Interviewer: The target is an RNA-binding protein from Cupriavidus, possibly a single domain of it, and the binder is an antibody Fv, numbered sequentially along each chain.

Target: MSRLMLTNVDPDATDDDIHAFLRKYGLPDSNILEHLEGDGSRPSVVLTYDDVDAETLHKFAERIHHMFWRGRELVADVMHDRFA

Starting design: VH: QVQLQESGGGLVQPRGSLKLSCAASGFTFSLFAMNWVRQAPGKGLEWVARIELKGLGYATYYADSVRDRFTISRDDSQSMLYLQMNNLKTEDTGIYYCVRFVPGPDDDYWGQGTTLTVSS VL: DIQLTQSPSSLAVSAGEKVTMNCKSSQNLDDEYGDNNDLAWYRQKPGQSPKLLIYWVSKRASGVPDRFTGSGSGTDFTLTISSVQAEDLAVYYCKQGDYTTTFGGGTKLEIK

A model of the two together, with the target as the first chain:
């Protein structure tokens, strides 16, 4: 499994809104979508893909990195395998 | 190096059929939606059809001018894109390009095109 | 369905001159937040396949010189060439696309 982190996501966007956006730009729906708590200034979501390797997920991230969505510039990063 | 090579064009009578092919190399074909775009002689570009990748159910989209007559398909194992064209009309005459559109910083890639002529 | 109308249909200028060409959409292409990630510009030199110049309204594709500038919002979009060179002889197309794609009719640029 591989995980993609989207940062600066509109906090009012639903999981369905996020998946519809991703589909528009050729990314499949994730198996799991998790919202990260934080200070609320740059909300994040973590998308877990069971059957997508990290190299493929980097290609997906490239498609949307720095894209403006719902008034915010997205940051898309493939996560490390470990948690700190 | 990315390459897209179209083939299968030719001369066909009205109401005839023809199948175009596009061989892709130099990239992971299965990760990209693929498109056909055509250009009538001395005219502008007209998008024809799009097919999505497997993770998006291979969803297909067509221009109104070709809907119900053309079928786009792909074979990811052979890195091939196809366009089945039925009930051809003279206005279908033109160069047909195989195209990978990529949003963001990567370049689009266009084939050289294959020519279809629909004439009595 | 969205239609893109380009103007002028053709123009001829001297090398070094500034050129502005327009693309008008039949529908507002911005989302409710004012963002547009679909509008692109292509250049087709004589005898060649089209090449991407501008994506997301204003971002230059790799290798595109900074004399090419895209701008606009809503229904009105502009491609500007600040100092035209002989190699810029081409037809220029705007494109938009979501699940379907539309090209404008093109603007032919000639160099005197």
């Amino acid at each position: 499994m591989s995980r993609l982190m989207l940062t600066n996501v509109d906090p009012d966007a639903t999981d369905d809104d996020i998946h519809a956006f991703l589909r528009k730009y050729g990314l499949p729906d994730s198996n799991i979508l998790e919202h990260l708590e934080g200070d609320g200034s740059r909300p994040s979501v973590v998308l877990t893909y069971d059957d997508v390797d990290a190299e493929t997920l980097h290609k997906f991230a490239e498609r949307i990195h720095h894209m403006f969505w719902r008034g915010r510039e997205l940051v898309a990063d493939v996560m490390h395998d470990r948690f700190a | 190096q990315v390459q897209l090579q179209e083939s299968g064009g030719g001369l066909v009578q009205p109401r005839g059929s023809l199948k175009l092919s596009c061989a892709a190399s130099g990239f992971t074909f299965s990760l990209f939606a693929m498109n056909w775009v055509r250009q009538a002689p001395g005219k502008g570009l007209e998008w024809v059809a799009r097919i999505e990748l497997k993770g998006l159910g291979y969803a297909t989209y067509y221009a109104d001018s070709v809907r119900d007559r053309f079928t786009i398909s792909r074979d990811d194992s052979q890195s091939m894109l196809y366009l089945q064209m039925n009930n051809l009309k003279t206005e279908d005459t033109g160069i047909y390009y195989c195209v990978r559109f990529v949003p963001g910083p990567d370049d689009d890639y266009w084939g050289q095109g294959t020519t279809l002529t629909v004439s009595s | 369905d969205i239609q893109l109308t380009q103007s002028p249909s053709s123009l001829a200028v001297s090398a070094g001159e500034k050129v502005t060409m327009n693309c008008k959409s039949s529908q507002n292409l911005d989302d409710e937040y004012g963002d547009n990630n679909d509008l692109a510009w292509y250049r087709q030199k004589p005898g060649q396949s089209p090449k991407l110049l501008i994506y997301w309204v204003s971002k230059r594709a790799s290798g595109v010189p900074d004399r090419f500038t895209g701008s606009g919002s809503g229904t009105d979009f502009t491609l500007t060439i600040s100092s035209v060179q002989a190699e810029d002889l081409a037809v220029y197309y705007c494109k938009q696309g979501d699940y379907t794609t539309t090209f404008g009719g093109g603007t032919k640029l000639e160099i005197k």

Where is the site?

Designer: It spans helical residues such as K24, Y25, F60 and R63, a strand carrying M67 to W69, and loop residues including G26 and R70. Every structure and binding effect here is computed from a model's assessment of the interface, and none is measured.

Interviewer: In the first trial, does VL D31Q/D35Y gain or lose affinity?

Designer: It is predicted to lose heavily, with no reliable pose. VL D31 has no steady contact, but D35 lies against target F68 and hydrogen-bonds to the backbone of R70 and G71. Tyrosine may fit that loop poorly, though the substitutions are not separated.

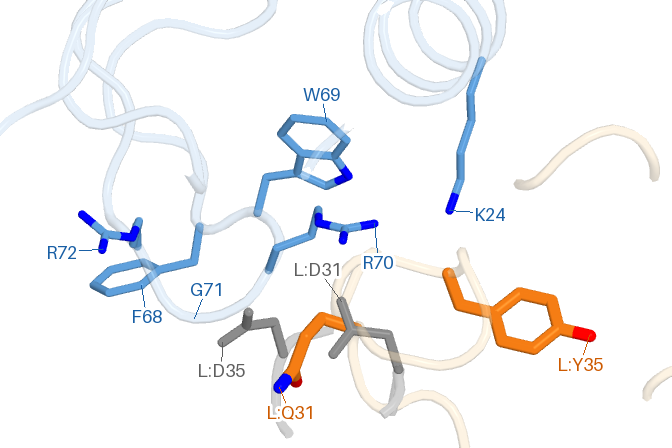
VL D31Q/D35Y overlaid on the parent pose near target F68, R70 and G71, with old side chains gray, new ones orange and target residues blue. Here and below, any dashes link polar atoms that lie close in one sampled model; the description keeps to bonds found in a majority of the models.

Interviewer: Should I prioritize VH D106S with VL D38T?

Designer: No particular reason; predicted binding is about unchanged. Serine removes a like charge near target E62, while threonine gives up a salt bridge with target K24. The effects may cancel, or both may be small.

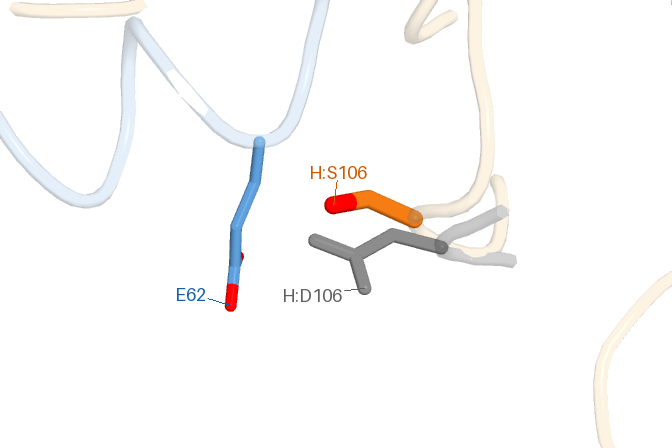
VH D106S beside target E62.

Interviewer: Is VL Y33L/D38F/Y99A expected to keep, gain or lose binding?

Designer: It is expected to lose binding, and the pose becomes uncertain. In the parent sequence, VL Y33 hydrogen-bonds to target R70, D38 pairs with target K24, and Y99 grazes that lysine. None of the replacements offers a polar side chain, but no single one can be blamed.

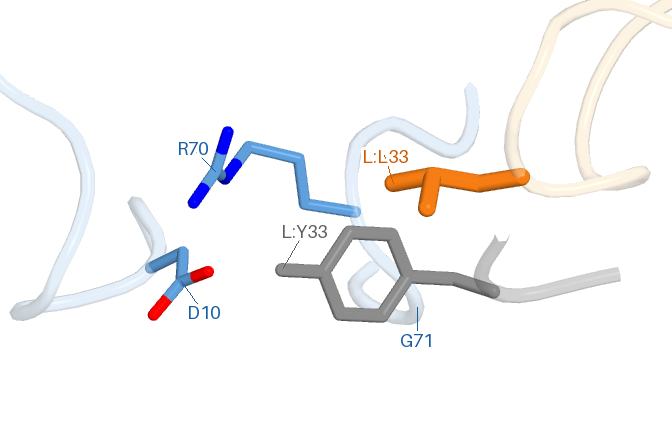
VL Y33L with target D10, R70 and G71.

Interviewer: What is the impact of VH P103Y with VL D98N?

Designer: Strongly positive in the prediction, so this becomes the parent sequence. Proline meets only target Y25; tyrosine also reaches G26 and R63, hydrogen-bonding to the G26 backbone. VL N98 keeps its contact with target K24 and adds a bond to its backbone, as does VL Y99. The longer reach and new bonds plausibly both help.

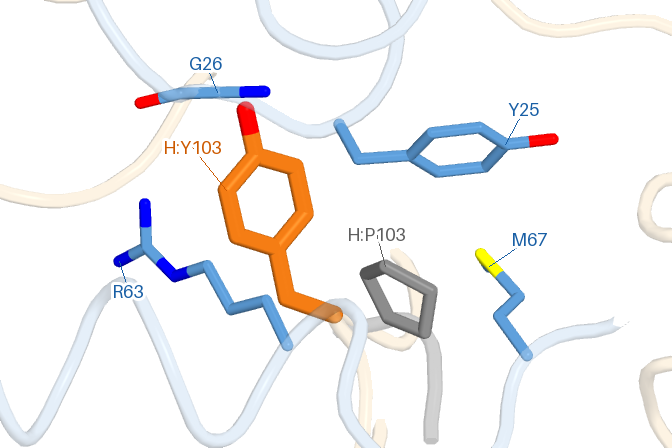
VH P103Y among target Y25, G26 and R63.

Interviewer: What does VL N37G do to affinity?

Designer: It sharply reduces predicted affinity, leaving no dependable pose. Asparagine rests against target Y25 and M67 and hydrogen-bonds to the F68 backbone. Glycine removes that side chain and may also loosen CDR-L1.

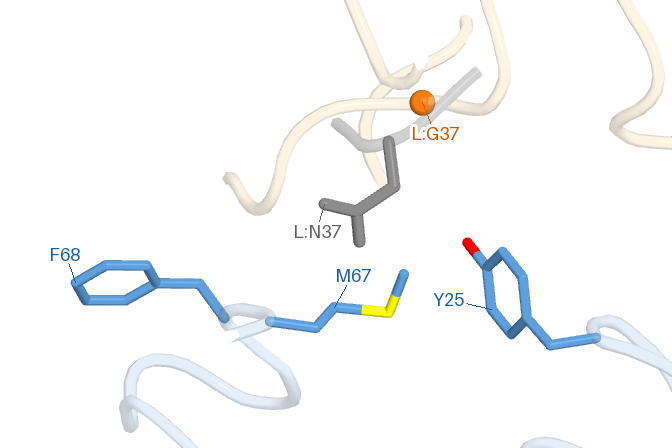
VL N37G near target Y25, M67 and F68.

Interviewer: Evaluate VH G104S.

Designer: Predicted affinity increases, and the parent sequence takes this substitution. Glycine brushes target R63, and serine only brushes E62 and R63. VL D35 gains target W69, but VL N37 loses its M67 and F68 contacts, and VH D106 loses a salt bridge with target K59. These changes do not clearly explain the gain; serine might steady CDR-H3.

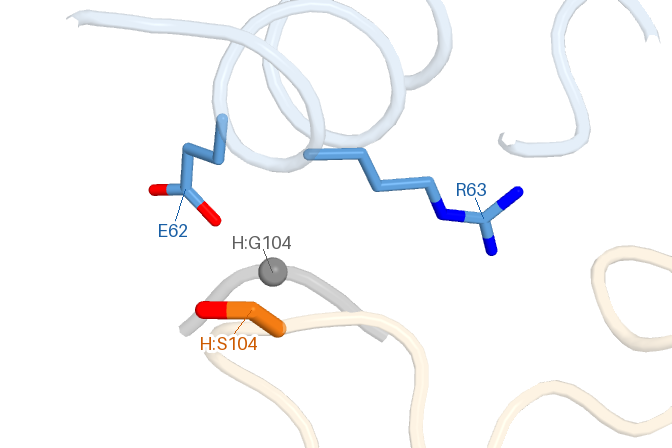
VH G104S beside target E62 and R63.

Interviewer: Does VL Y33F gain or lose affinity?

Designer: It loses affinity in the model. The ring still lies against target R70, but the hydrogen bond disappears with the hydroxyl, which suggests that bond is useful in this parent sequence.

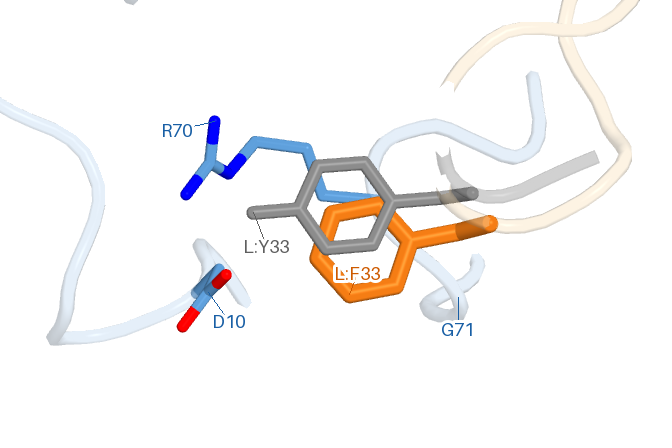
VL Y33F with target D10, R70 and G71.

Interviewer: Is VL N98W worth prioritizing?

Designer: Not especially; computed binding stays about level. Tryptophan retains the bond to the target K24 backbone and adds contact with Y25. Meanwhile VH Y103 loses target Y25 and VH L31 loses target F60, so the extra bulk seems to redistribute contact.

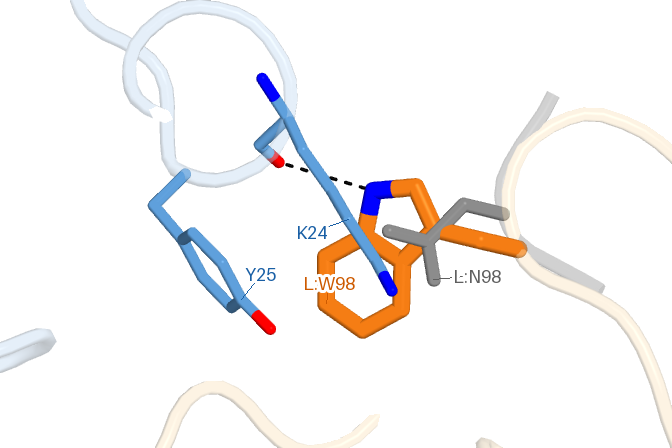
VL N98W against target K24 and Y25.

Interviewer: What is expected of VL D35F/Y99A?

Designer: A large predicted loss of binding, without a trustworthy pose. VL D35 hydrogen-bonds to the backbone of target R70 and G71, and Y99 to that of K24. Neither new side chain can form such bonds, so either could be responsible.

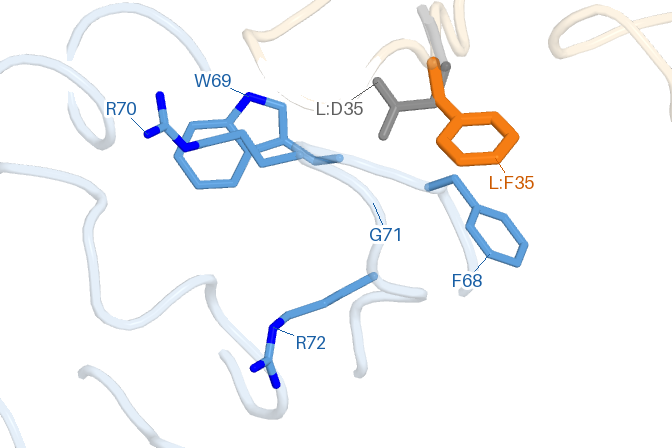
VL D35F near target F68, W69, R70 and G71.

Interviewer: How would you describe the impact of VH L31E with VL D38L?

Designer: Strongly negative, the model suggests, despite new contacts. Glutamate gains a hydrogen bond to target T56 and a salt bridge with K59, but gives up leucine's contact with F60. VL L38 settles against target K24 and Y25, where aspartate only grazes K24. Losing nonpolar cover on F60, or the negative charge near K24, may outweigh the gains.

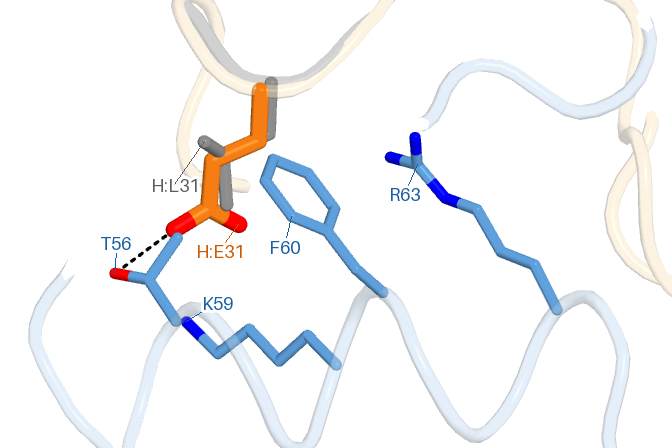
VH L31E among target T56, K59, F60 and R63.

Interviewer: What does VH G55N do to affinity?

Designer: It greatly lowers modelled affinity. Glycine just skims target P28, whereas asparagine presses against P28 and F60. VH L31 loses target T56, and VH Y103 loses target G26. A polar side chain may crowd this nonpolar patch, or CDR-H2 may need glycine's backbone freedom.

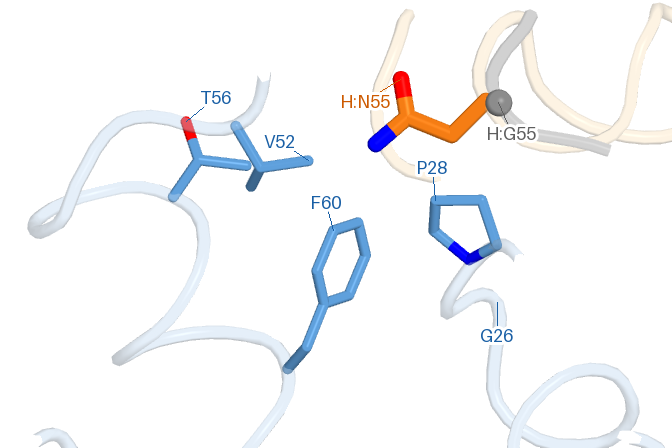
VH G55N near target G26, P28 and F60.

Interviewer: Evaluate VH L31R/Y103L.

Designer: Predicted affinity decreases steeply, and the model cannot place the binder with confidence. VH L31 covers target T56 and F60, while Y103 spans target Y25, G26 and R63. Arginine would bring positive charge near target K59 and R63, and leucine has less reach than tyrosine. Either could hurt.

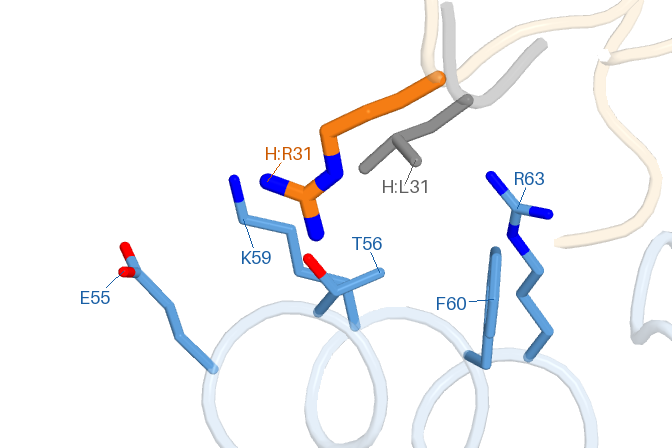
VH L31R overlaid on the parent pose near target T56, K59, F60 and R63.

Interviewer: Does VH L31F with VL Y33N/Y99S gain or lose?

Designer: It loses much of its predicted affinity, and no convincing pose emerges. Phenylalanine may be too bulky for leucine's place beside target F60. The shorter VL side chains may also fall short of target R70 and K24, to which the tyrosines hydrogen-bond.

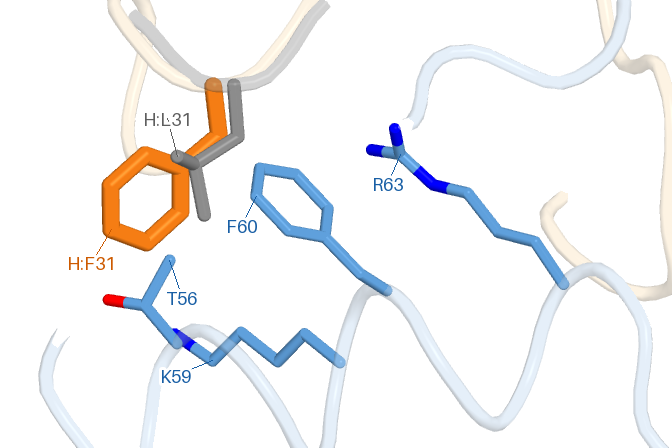
VH L31F overlaid on the parent pose near target T56, K59, F60 and R63.

Interviewer: Should I prioritize VL W56I?

Designer: No; predicted binding falls a long way. Isoleucine keeps tryptophan's contact with target M67 and adds F68, while VL D35 loses target W69. The contacts alone hardly explain so large a drop. The broad ring may cover methionine better or support neighboring loops.

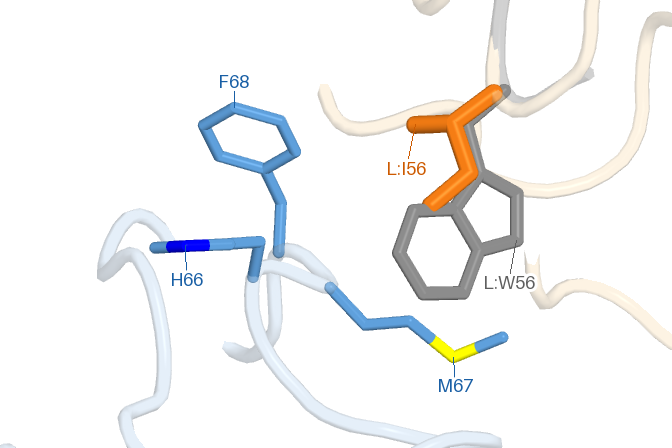
VL W56I near target H66, M67 and F68, with the old binder overlaid on the new pose.

Interviewer: Would VL N98Q keep, gain or lose binding?

Designer: It is expected to keep it. Glutamine still touches target K24 but drops the hydrogen bond to its backbone. With asparagine, tryptophan and glutamine all comparable, that bond looks dispensable.

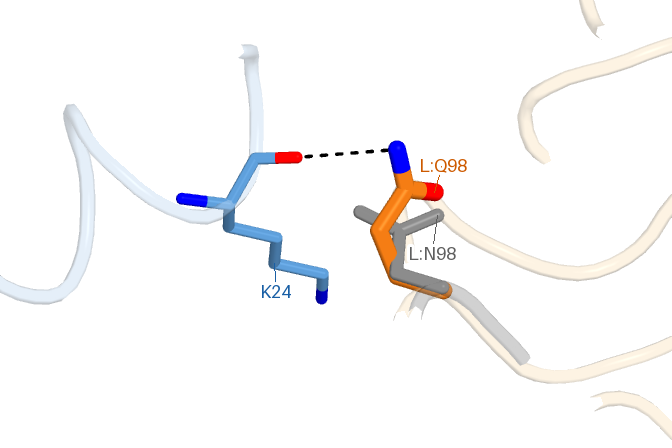
VL N98Q beside target K24.

Interviewer: What impact does VL E32L/D35L have?

Designer: A very negative one in the prediction, with the pose unresolved. VL E32 has no steady contact, whereas leucine at 35 cannot replace aspartate's bonds to the backbone of target R70 and G71. That makes D35 the likelier cause, although both substitutions remove negative charge.

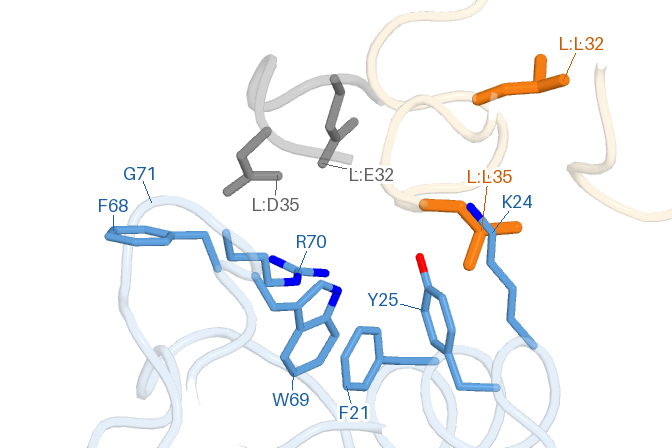
VL E32L/D35L overlaid on the parent pose near target F68, W69, R70 and G71.

Interviewer: What does VH L56M do to affinity?

Designer: It leaves computed affinity about where it is. Methionine keeps leucine's contacts with target R23 and P28 and adds G26 and L27. Either nonpolar side chain seems adequate.

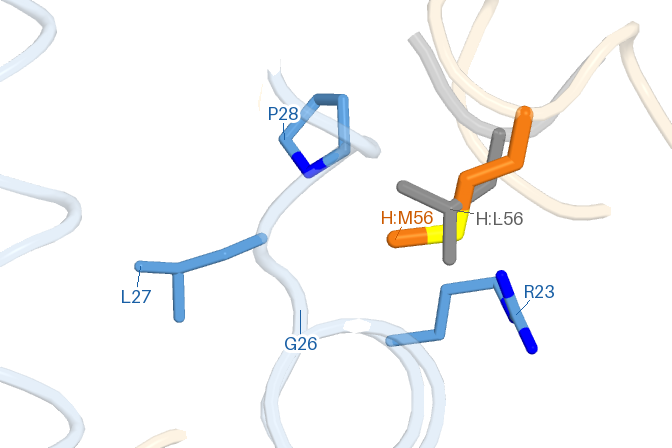
VH L56M along target R23, G26, L27 and P28.

Interviewer: Evaluate VH P105V with VL Y33F/N98W.

Designer: Predicted affinity increases, and all three are carried forward. Valine has less contact with target E62 than proline, VL F33 loses the hydrogen bond to target R70, and VL W98 maintains the K24 contacts. VH S104 now hydrogen-bonds to the target R63 backbone. Alone, Y33F is unfavorable and N98W neutral, so valine may let CDR-H3 settle differently. It is never tried alone, however, and the combination may matter.

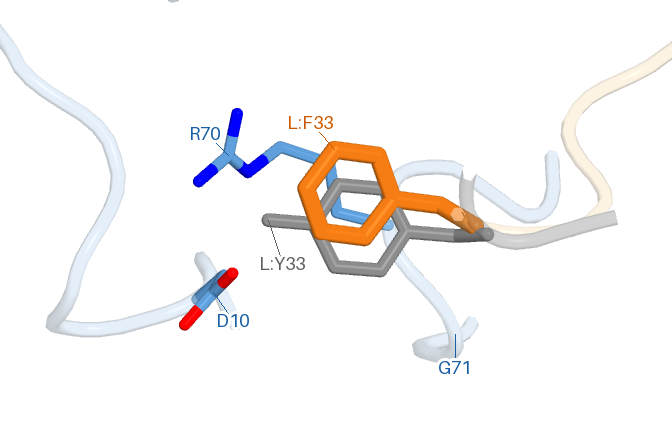
VL Y33F with target D10, R70 and G71.

Interviewer: Which design is best overall?

Designer: That last one, with a confidently modelled interface and far better predicted binding than the start. It carries VH P103Y/G104S/P105V and VL Y33F/D98W.

Final design: VH: QVQLQESGGGLVQPRGSLKLSCAASGFTFSLFAMNWVRQAPGKGLEWVARIELKGLGYATYYADSVRDRFTISRDDSQSMLYLQMNNLKTEDTGIYYCVRFVYSVDDDYWGQGTTLTVSS VL: DIQLTQSPSSLAVSAGEKVTMNCKSSQNLDDEFGDNNDLAWYRQKPGQSPKLLIYWVSKRASGVPDRFTGSGSGTDFTLTISSVQAEDLAVYYCKQGWYTTTFGGGTKLEIK

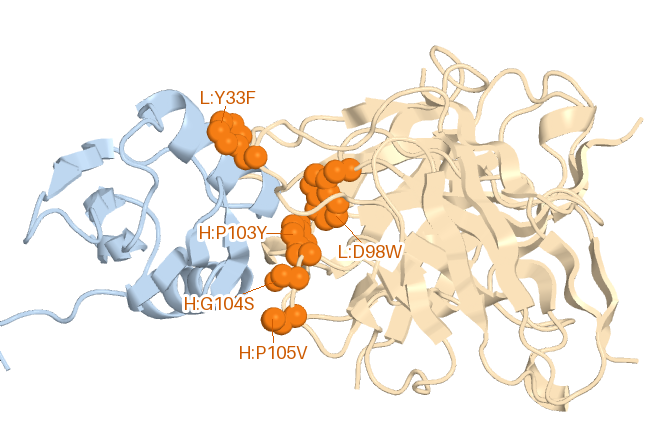
The whole final complex, with the target pale blue, the binder pale orange and side chains that differ from the start as orange spheres.

Interviewer: What does this target want from a binder?

Designer: The predictions favor tyrosine at VH 103 against target Y25 and R63, serine at VH 104 by the R63 backbone, and leucine at VH 31 over F60. On VL, they favor tryptophan at 56 against target M67, aspartate at 35 by the R70 backbone, and tyrosine at 99 beside K24. The evidence for VH 31 and 103 and VL 35 and 99 comes only from combined substitutions.

VL 33 suits an aromatic ring against target R70, with phenylalanine favored only alongside VH V105 and VL W98. VL 98 tolerates amides or tryptophan, and VH 56 takes leucine or methionine. The predictions argue against glycine at VL 37, asparagine in place of VH G55, isoleucine at VL 56, and bulky hydrophobic side chains at VL 35.